User: A methionine in a loop of my target sits against two helices of a minibinder. The target is a DUF3775 domain-containing protein from Vibrio, possibly just one domain of it. How is the starting interface arranged?

Target: MKNEINNIIQIESKIINQSEKLKARYGIKDLGLNMQEPKHMEYVFECNKISEELSDYLKTLSDDDLSQLVALMYAGRDRLAFNKKDEFNQYYESIKEQGFTNRNTCIRKICEKEMSLSTYYSRALNMVHSLNFDVDTDFHKSK

Starting binder: SAQDEAIRLLGKAMEAIEQVEDPELKERLLSKMHKVARLVLRFVEPDMTPDEVEELLRSIASENGLEVL

Computed backbone of the complex, before any changes:
Amino acid sequence: MKNEINNIIQIESKIINQSEKLKARYGIKDLGLNMQEPKHMEYVFECNKISEELSDYLKTLSDDDLSQLVALMYAGRDRLAFNKKDEFNQYYESIKEQGFTNRNTCIRKICEKEMSLSTYYSRALNMVHSLNFDVDTDFHKSK
Amino acid sequence: SAQDEAIRLLGKAMEAIEQVEDPELKERLLSKMHKVARLVLRFVEPDMTPDEVEELLRSIASENGLEVL
Repeated sequence: MKNEINNIIQIESKIINQSEKLKARYGIKDLGLNMQEPKHMEYVFECNKISEELSDYLKTLSDDDLSQLVALMYAGRDRLAFNKKDEFNQYYESIKEQGFTNRNTCIRKICEKEMSLSTYYSRALNMVHSLNFDVDTDFHKSK
Repeated sequence: SAQDEAIRLLGKAMEAIEQVEDPELKERLLSKMHKVARLVLRFVEPDMTPDEVEELLRSIASENGLEVL
């Protein structure tokens, strides 16, 4: 899991950097994005093509990896804190019960948080470190 | 189409932000709206209803600090 998180953060950084180069190439300023301008729509669609690298990577992961990544992402986003490993595993089970066992749902929700994933996963890793929870070994296994 | 609905809603949100009088606040909101527009157009699907498109926009906007308008 640590390796998968690192890969996601690296891909996100690459997407951000490439998107900024595209923004400069199209001459787009933050105040200048116009949904009626065809060149601005071209820019948007080219950025979305670059972002496919993240979804392509996530498609290579197991169902359990994806569910765990969603649990870590939301725990980091919501700044959740737990007192012990079992509480975080109970949270992970609740995430799965909310429908985050479906691969496409997991991949979509992670990709929707592009630009924030590094922040969310860094918070989550700090939280699980404080629990002595090993993200590679301590998640409850699927049946 | 669901994409046309997404473009319409994004345009309305940008028009609402253009009415903000504080130029520094306006700039920050439009910068956030830039990111929201990219993500909404990435994830809108042809079979989404107008209500589903609006919910997609609200979800992505909220994630990026744009819960109003």

Reply: That is the target's Met35, contacted by binder Ile7, Leu10 and Met14 on helix 1, and Ala37 and Leu41 on helix 2. Helix 2 supplies most of the interface, while helix 3 contributes Glu63. The structures and binding changes here all come from a model that evaluates predicted interfaces, not from measurements.

User: Taking the starting binder as the reference, what does R38M do?

Reply: Arg38, on helix 2, hydrogen-bonds to target Ser19, lies against Val44 and Cys47, and bonds through its backbone to Asn48. Predicted binding is weaker with methionine. The model cannot place this candidate reliably, but methionine lacks the polar tip that probably anchors arginine at Ser19.

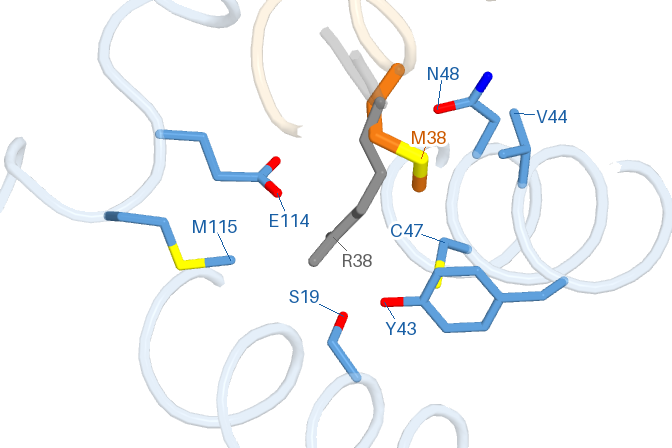
R38M near target Ser19, Val44, Cys47 and Asn48, with the old side chain gray, the new one orange and target residues blue. The close-ups each come from a single predicted structure, whose polar contacts are dashed; the discussion ignores those that don't recur across predictions.

User: What about S31H/L69I?

Reply: Ser31, on helix 2, hydrogen-bonds to target Asp30, while the terminal Leu69 has no lasting target contact. Predicted affinity increases, and this candidate becomes the reference. His31 rests against Asp30 without the hydrogen bond, and Ile69 stays uninvolved. These contacts explain little, and neither mutation can take the credit alone.

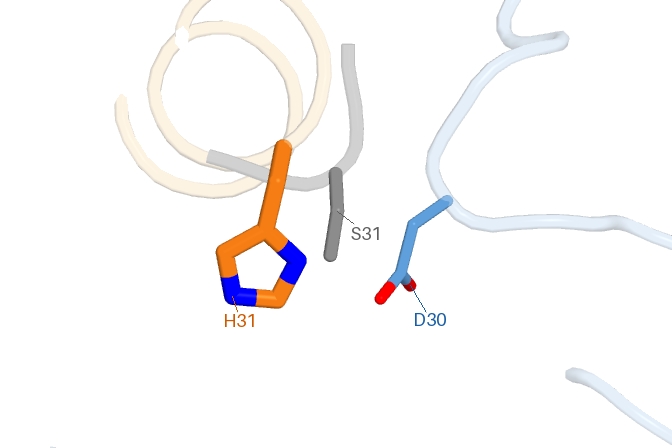
S31H beside target Asp30.

User: And L41S/E63R?

Reply: Leu41 nestles against target Met41 and Val44, and Glu63 forms a salt bridge with target Arg77 and touches Lys113. The pair ranks far lower, with no dependable placement. Serine gives up hydrophobic bulk and arginine brings positive charge to a positive patch, so either could be responsible.

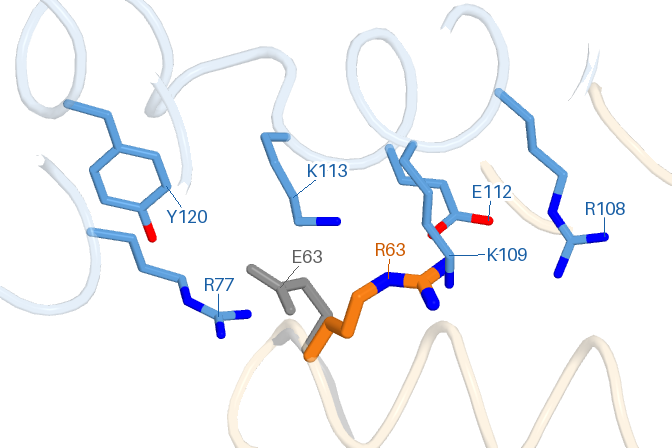
E63R, overlaid on the earlier design's pose, near target Arg77, Lys113 and Tyr120.

User: How does R42I fare?

Reply: Arg42, on helix 2, lies along target Asn48, Ser51 and Cys111 and pairs with Glu114. Isoleucine is expected to make a much weaker binder. Its contacts are uncertain, but a short, uncharged side chain cannot keep that salt bridge, a likely cause.

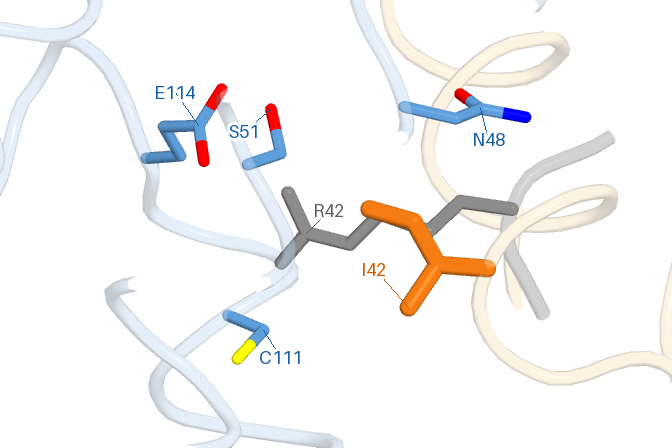
R42I among target Asn48, Ser51, Cys111 and Glu114.

User: What happens with M14S/L39R?

Reply: Met14 covers target Leu33 and Met35, while Leu39, on helix 2, only grazes target Cys111 and Glu112. Predicted affinity decreases, and no clear binding geometry emerges. Lost hydrophobic cover or a poorly accommodated arginine might explain it.

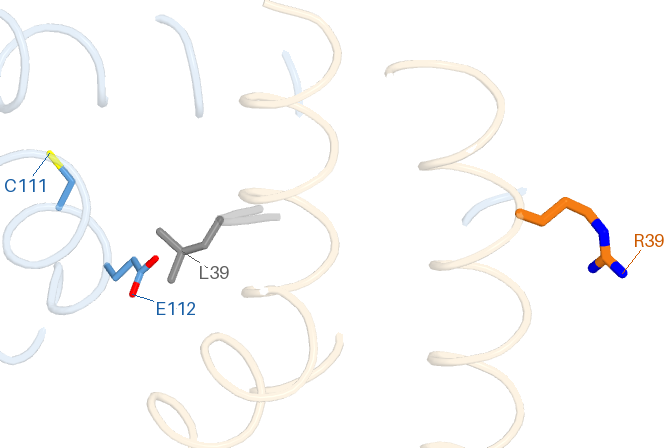
L39R, superimposed on the earlier design's pose, near target Cys111 and Glu112.

User: What does I60F change?

Reply: Ile60, on helix 3, has no consistent contact with the target. Predicted binding is stronger with phenylalanine, so this becomes the reference. Phe60 reaches target Glu112, and binder Glu45 gains a salt bridge with target Arg108, although His31 loses its contact with Asp30. The larger ring probably extends the interface.

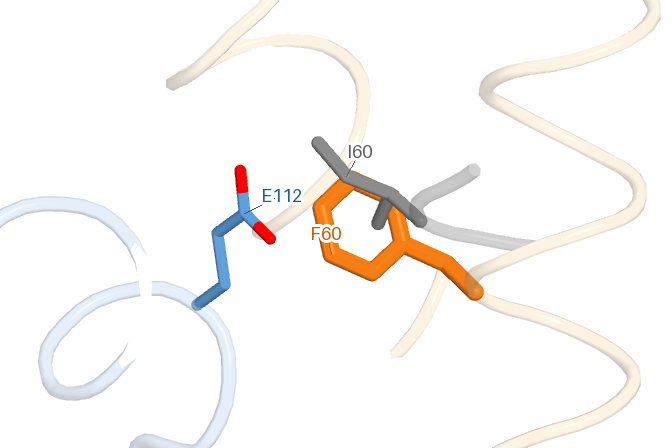
I60F next to target Glu112.

User: What about R38L?

Reply: Arg38 retains its earlier target contacts and also touches Met115. The leucine candidate ranks lower. Leu38 keeps target Val44 and the backbone bond to Asn48 but loses Ser19, Cys47 and Met115. Binder Arg42 gains a hydrogen bond to target Ser51, apparently too little to offset the lost reach and polar tip.

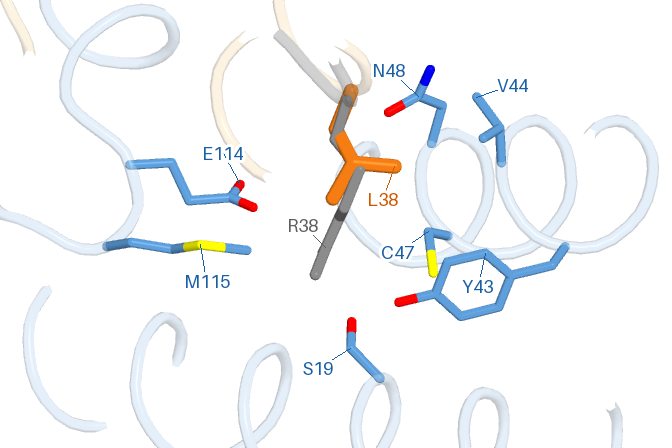
R38L with target Ser19, Val44, Cys47, Asn48 and Met115.

User: And R38K?

Reply: This keeps the positive charge where Arg38 spans target Ser19, Val44, Cys47 and Met115. Predicted affinity is much lower, and the model finds no convincing arrangement. Charge alone seems insufficient; the site probably suits the length and flat, hydrogen-bonding guanidinium group of arginine.

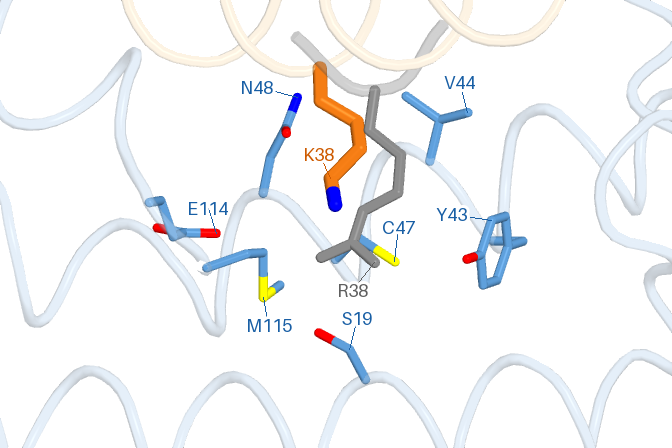
R38K near target Ser19, Val44, Cys47 and Met115.

User: How about K35Y/F43K?

Reply: Both are on helix 2. Lys35 lies against target Met115 and hydrogen-bonds to its backbone and to Ser116, while Phe43 rests on target Arg108, Cys111 and Glu112. Predicted binding is far weaker, with the placement unresolved. Losing either lysine's flexible hydrogen-bond donor or phenylalanine's broad face could account for it.

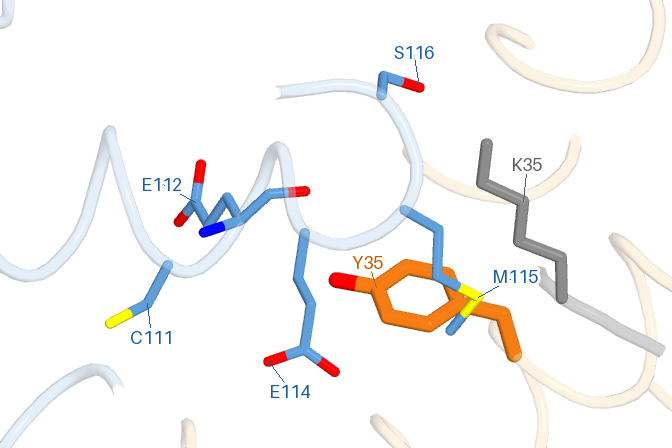
K35Y, laid onto the earlier design's pose, near target Glu114, Met115 and Ser116.

User: What does K35R/R38N do?

Reply: Lys35 and Arg38 both touch target Met115, with the lysine bonding to Ser116 and the arginine to Ser19. This candidate is expected to be a far weaker binder, and its contacts cannot be trusted. Shortening Arg38 is a plausible cause, given the other replacements there, but the effect of K35R is not separable.

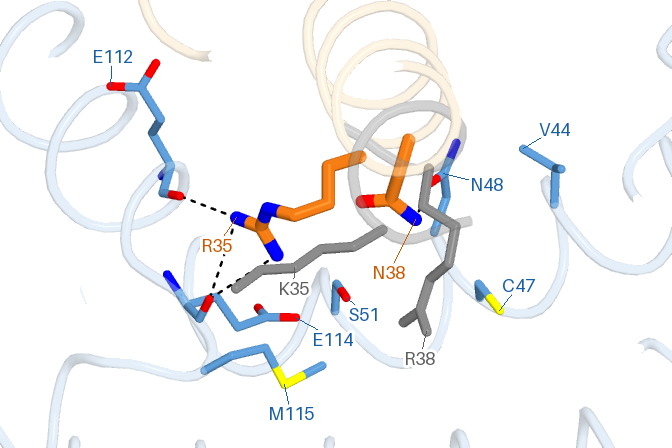
K35R/R38N near target Val44, Cys47, Asn48 and Met115.

User: What about M33Q?

Reply: Met33, on helix 2, makes no persistent target contact. Predicted affinity increases sharply, making this the reference. Gln33 hydrogen-bonds to the backbone of target Leu33, and binder Met14 and Leu30 both pick up target Gly32. The amide probably satisfies an exposed backbone group and settles that loop against the binder.

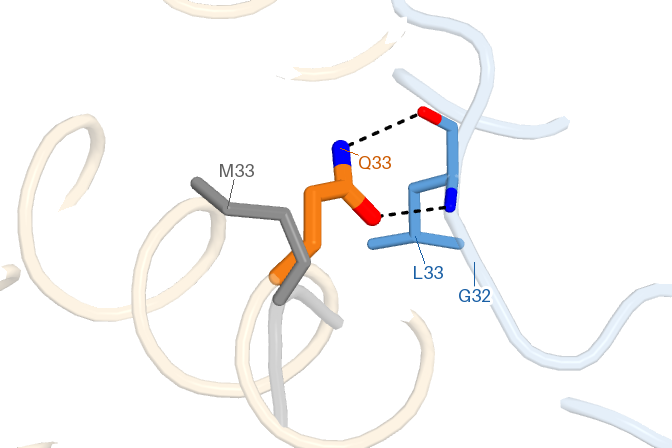
M33Q beside target Gly32 and Leu33.

User: And E63V?

Reply: Glu63 now forms salt bridges with target Arg77 and Lys113. Valine ranks much lower. It only brushes Lys113, and losing the charge pairing is the likely reason. Binder Gln3 gains target Phe45, but Met14, Lys35 and Arg38 lose their links to target Gly32, Ser116 and Met115, respectively.

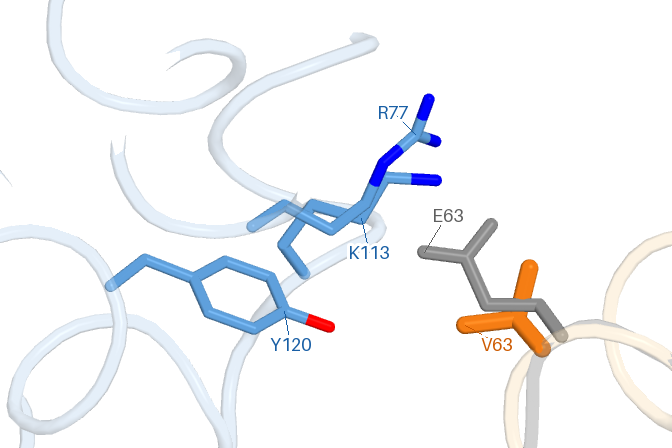
E63V near target Arg77, Lys113 and Tyr120.

User: How does L41V/F43Q do?

Reply: Leu41 sits among target Met35, Met41 and Val44, and Phe43 covers target Arg108, Cys111 and Glu112. Predicted affinity falls steeply, and no reliable complex results. Both mutations shrink hydrophobic surfaces, which may loosen helix 2, though their shares are unknown.

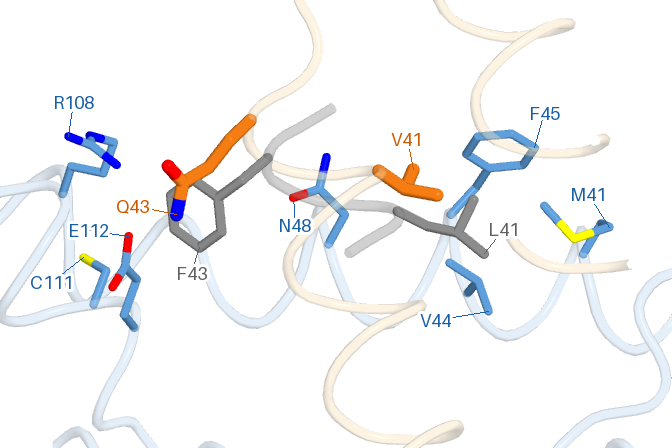
L41V/F43Q with target Met41, Val44, Arg108, Cys111 and Glu112.

User: What happens with Q33N?

Reply: Gln33 bonds to the backbone of target Leu33. With asparagine, predicted binding is much weaker. Asn33 makes only glancing contact with Leu33 and loses the hydrogen bond, probably because the same amide, one carbon closer in, cannot reach.

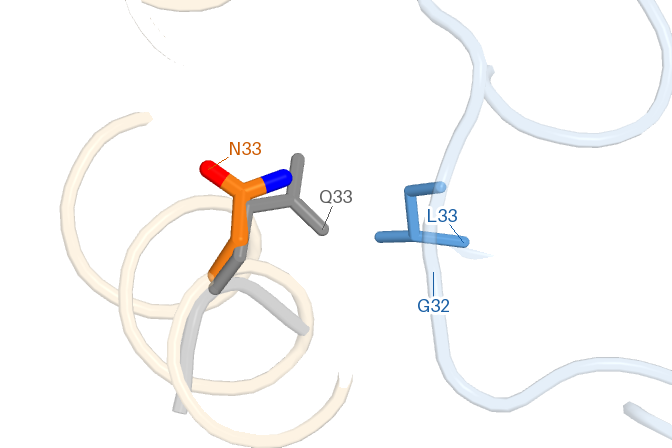
Q33N beside target Gly32 and Leu33.

User: And Q33K/E63D?

Reply: Gln33 holds the target's Leu33 backbone, and Glu63 bridges target Arg77 and Lys113. The candidate ranks far below the reference and has no well-defined position. Lysine lacks the amide, and aspartate keeps the charge with less reach; either might matter.

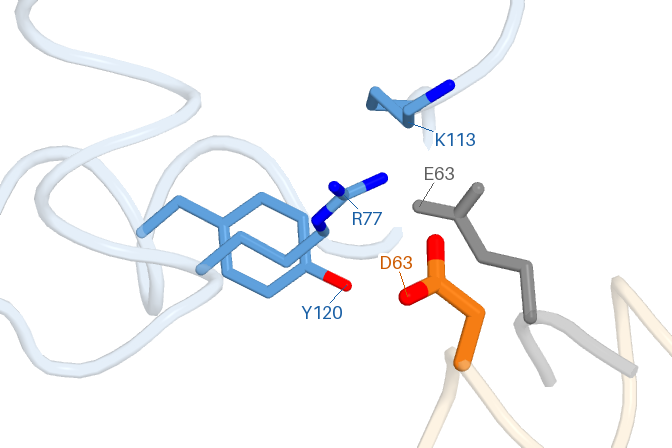
E63D, overlaid on the earlier design's pose, near target Arg77, Lys113 and Tyr120.

User: What does L30F do?

Reply: Leu30, on helix 2, leans on target Leu31 and Gly32. Predicted affinity is essentially unchanged, so the reference stays. Phe30 keeps those partners, while binder His34 gains target Lys23 and Ala37 gains target Leu33. This spot seems to accept either hydrophobic side chain.

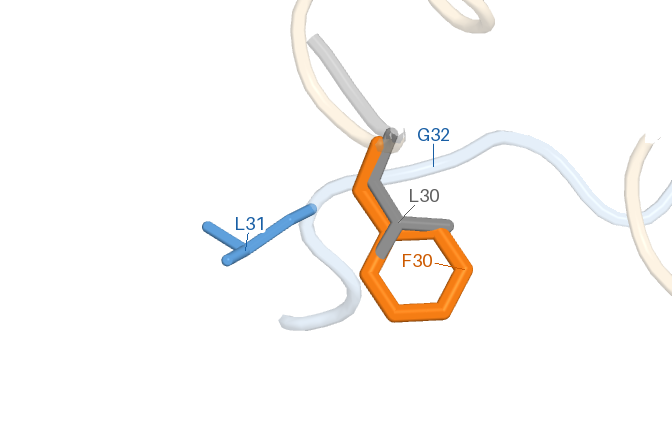
L30F against target Leu31 and Gly32.

User: What about H31S/Q33F?

Reply: His31 only skims target Leu31, while Gln33 bonds to the target's Leu33 backbone. The pair is expected to be a much weaker binder, with no trustworthy placement. A phenyl ring cannot make glutamine's bond, making Q33F the likelier cause, although the return to serine may contribute.

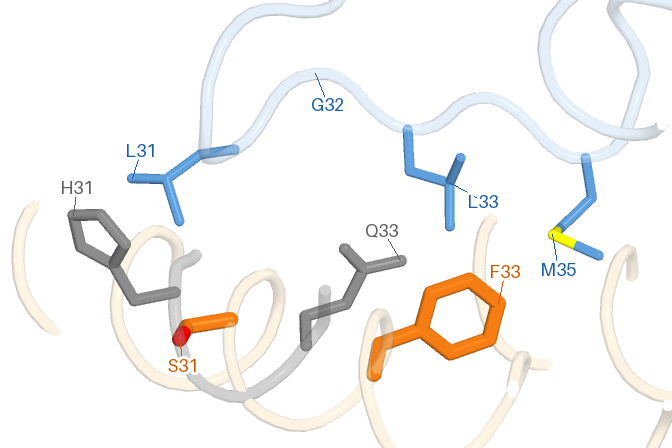
H31S/Q33F near target Leu31, Gly32, Leu33 and Met35.

User: How does F43L fare?

Reply: Phe43 spreads across target Arg108, Cys111 and Glu112. Predicted affinity is far lower with leucine, which retains only Glu112. Binder Ala37 gains target Met35 and Arg42 bonds to target Ser51, but these apparently cannot replace the broad aromatic face.

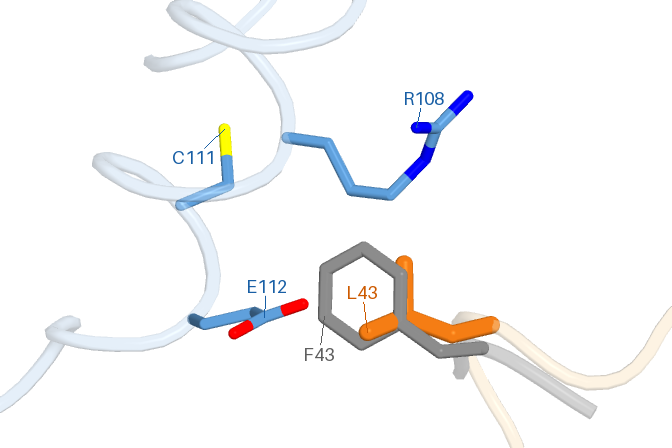
F43L with target Arg108, Cys111 and Glu112.

User: And H31M?

Reply: His31 has just a marginal contact with target Leu31. Methionine ranks about level, and the reference is kept. Met31 sits more fully against Leu31, which suggests that extra contact at this edge adds little.

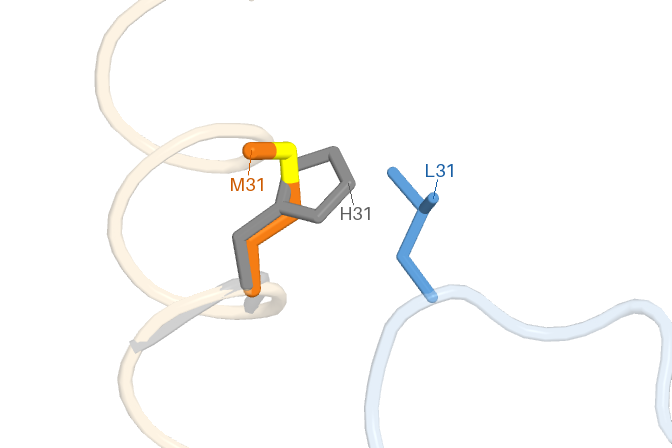
H31M beside target Leu31.

User: Which design ranks highest overall?

Reply: The one carrying S31H/M33Q/I60F/L69I. Its predicted binding is far stronger than the starting binder's, and its interface is modelled with confidence.

Final binder: SAQDEAIRLLGKAMEAIEQVEDPELKERLLHKQHKVARLVLRFVEPDMTPDEVEELLRSFASENGLEVI

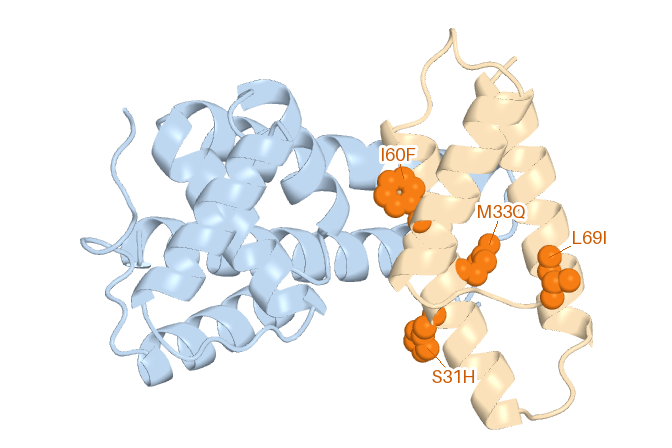
The final complex, with the target pale blue, the binder pale orange and side chains that differ from the start as orange spheres.

User: So what does this target want from a binder?

Reply: The predictions favor long polar side chains that reach specific partners: Gln33 for the target's Leu33 backbone, Arg38 for target Ser19, Arg42 for target Glu114, and Glu63 for target Arg77 and Lys113. They also favor aromatic rings, with Phe43 over target Arg108, Cys111 and Glu112, and Phe60 beside Glu112.

Hydrophobic Ile7, Leu10, Met14 and Leu41 cover the target's Gly32 to Val44 region, and Lys35 bonds to target Ser116. Met14, Lys35 and Leu41 change only in paired mutations, so their individual importance is less certain. Binder positions 30 and 31 appear more tolerant.

The predictions argue against removing the charges at binder positions 42 and 63, and against seemingly conservative swaps that sacrifice reach or shape, such as Q33N, R38K and F43L.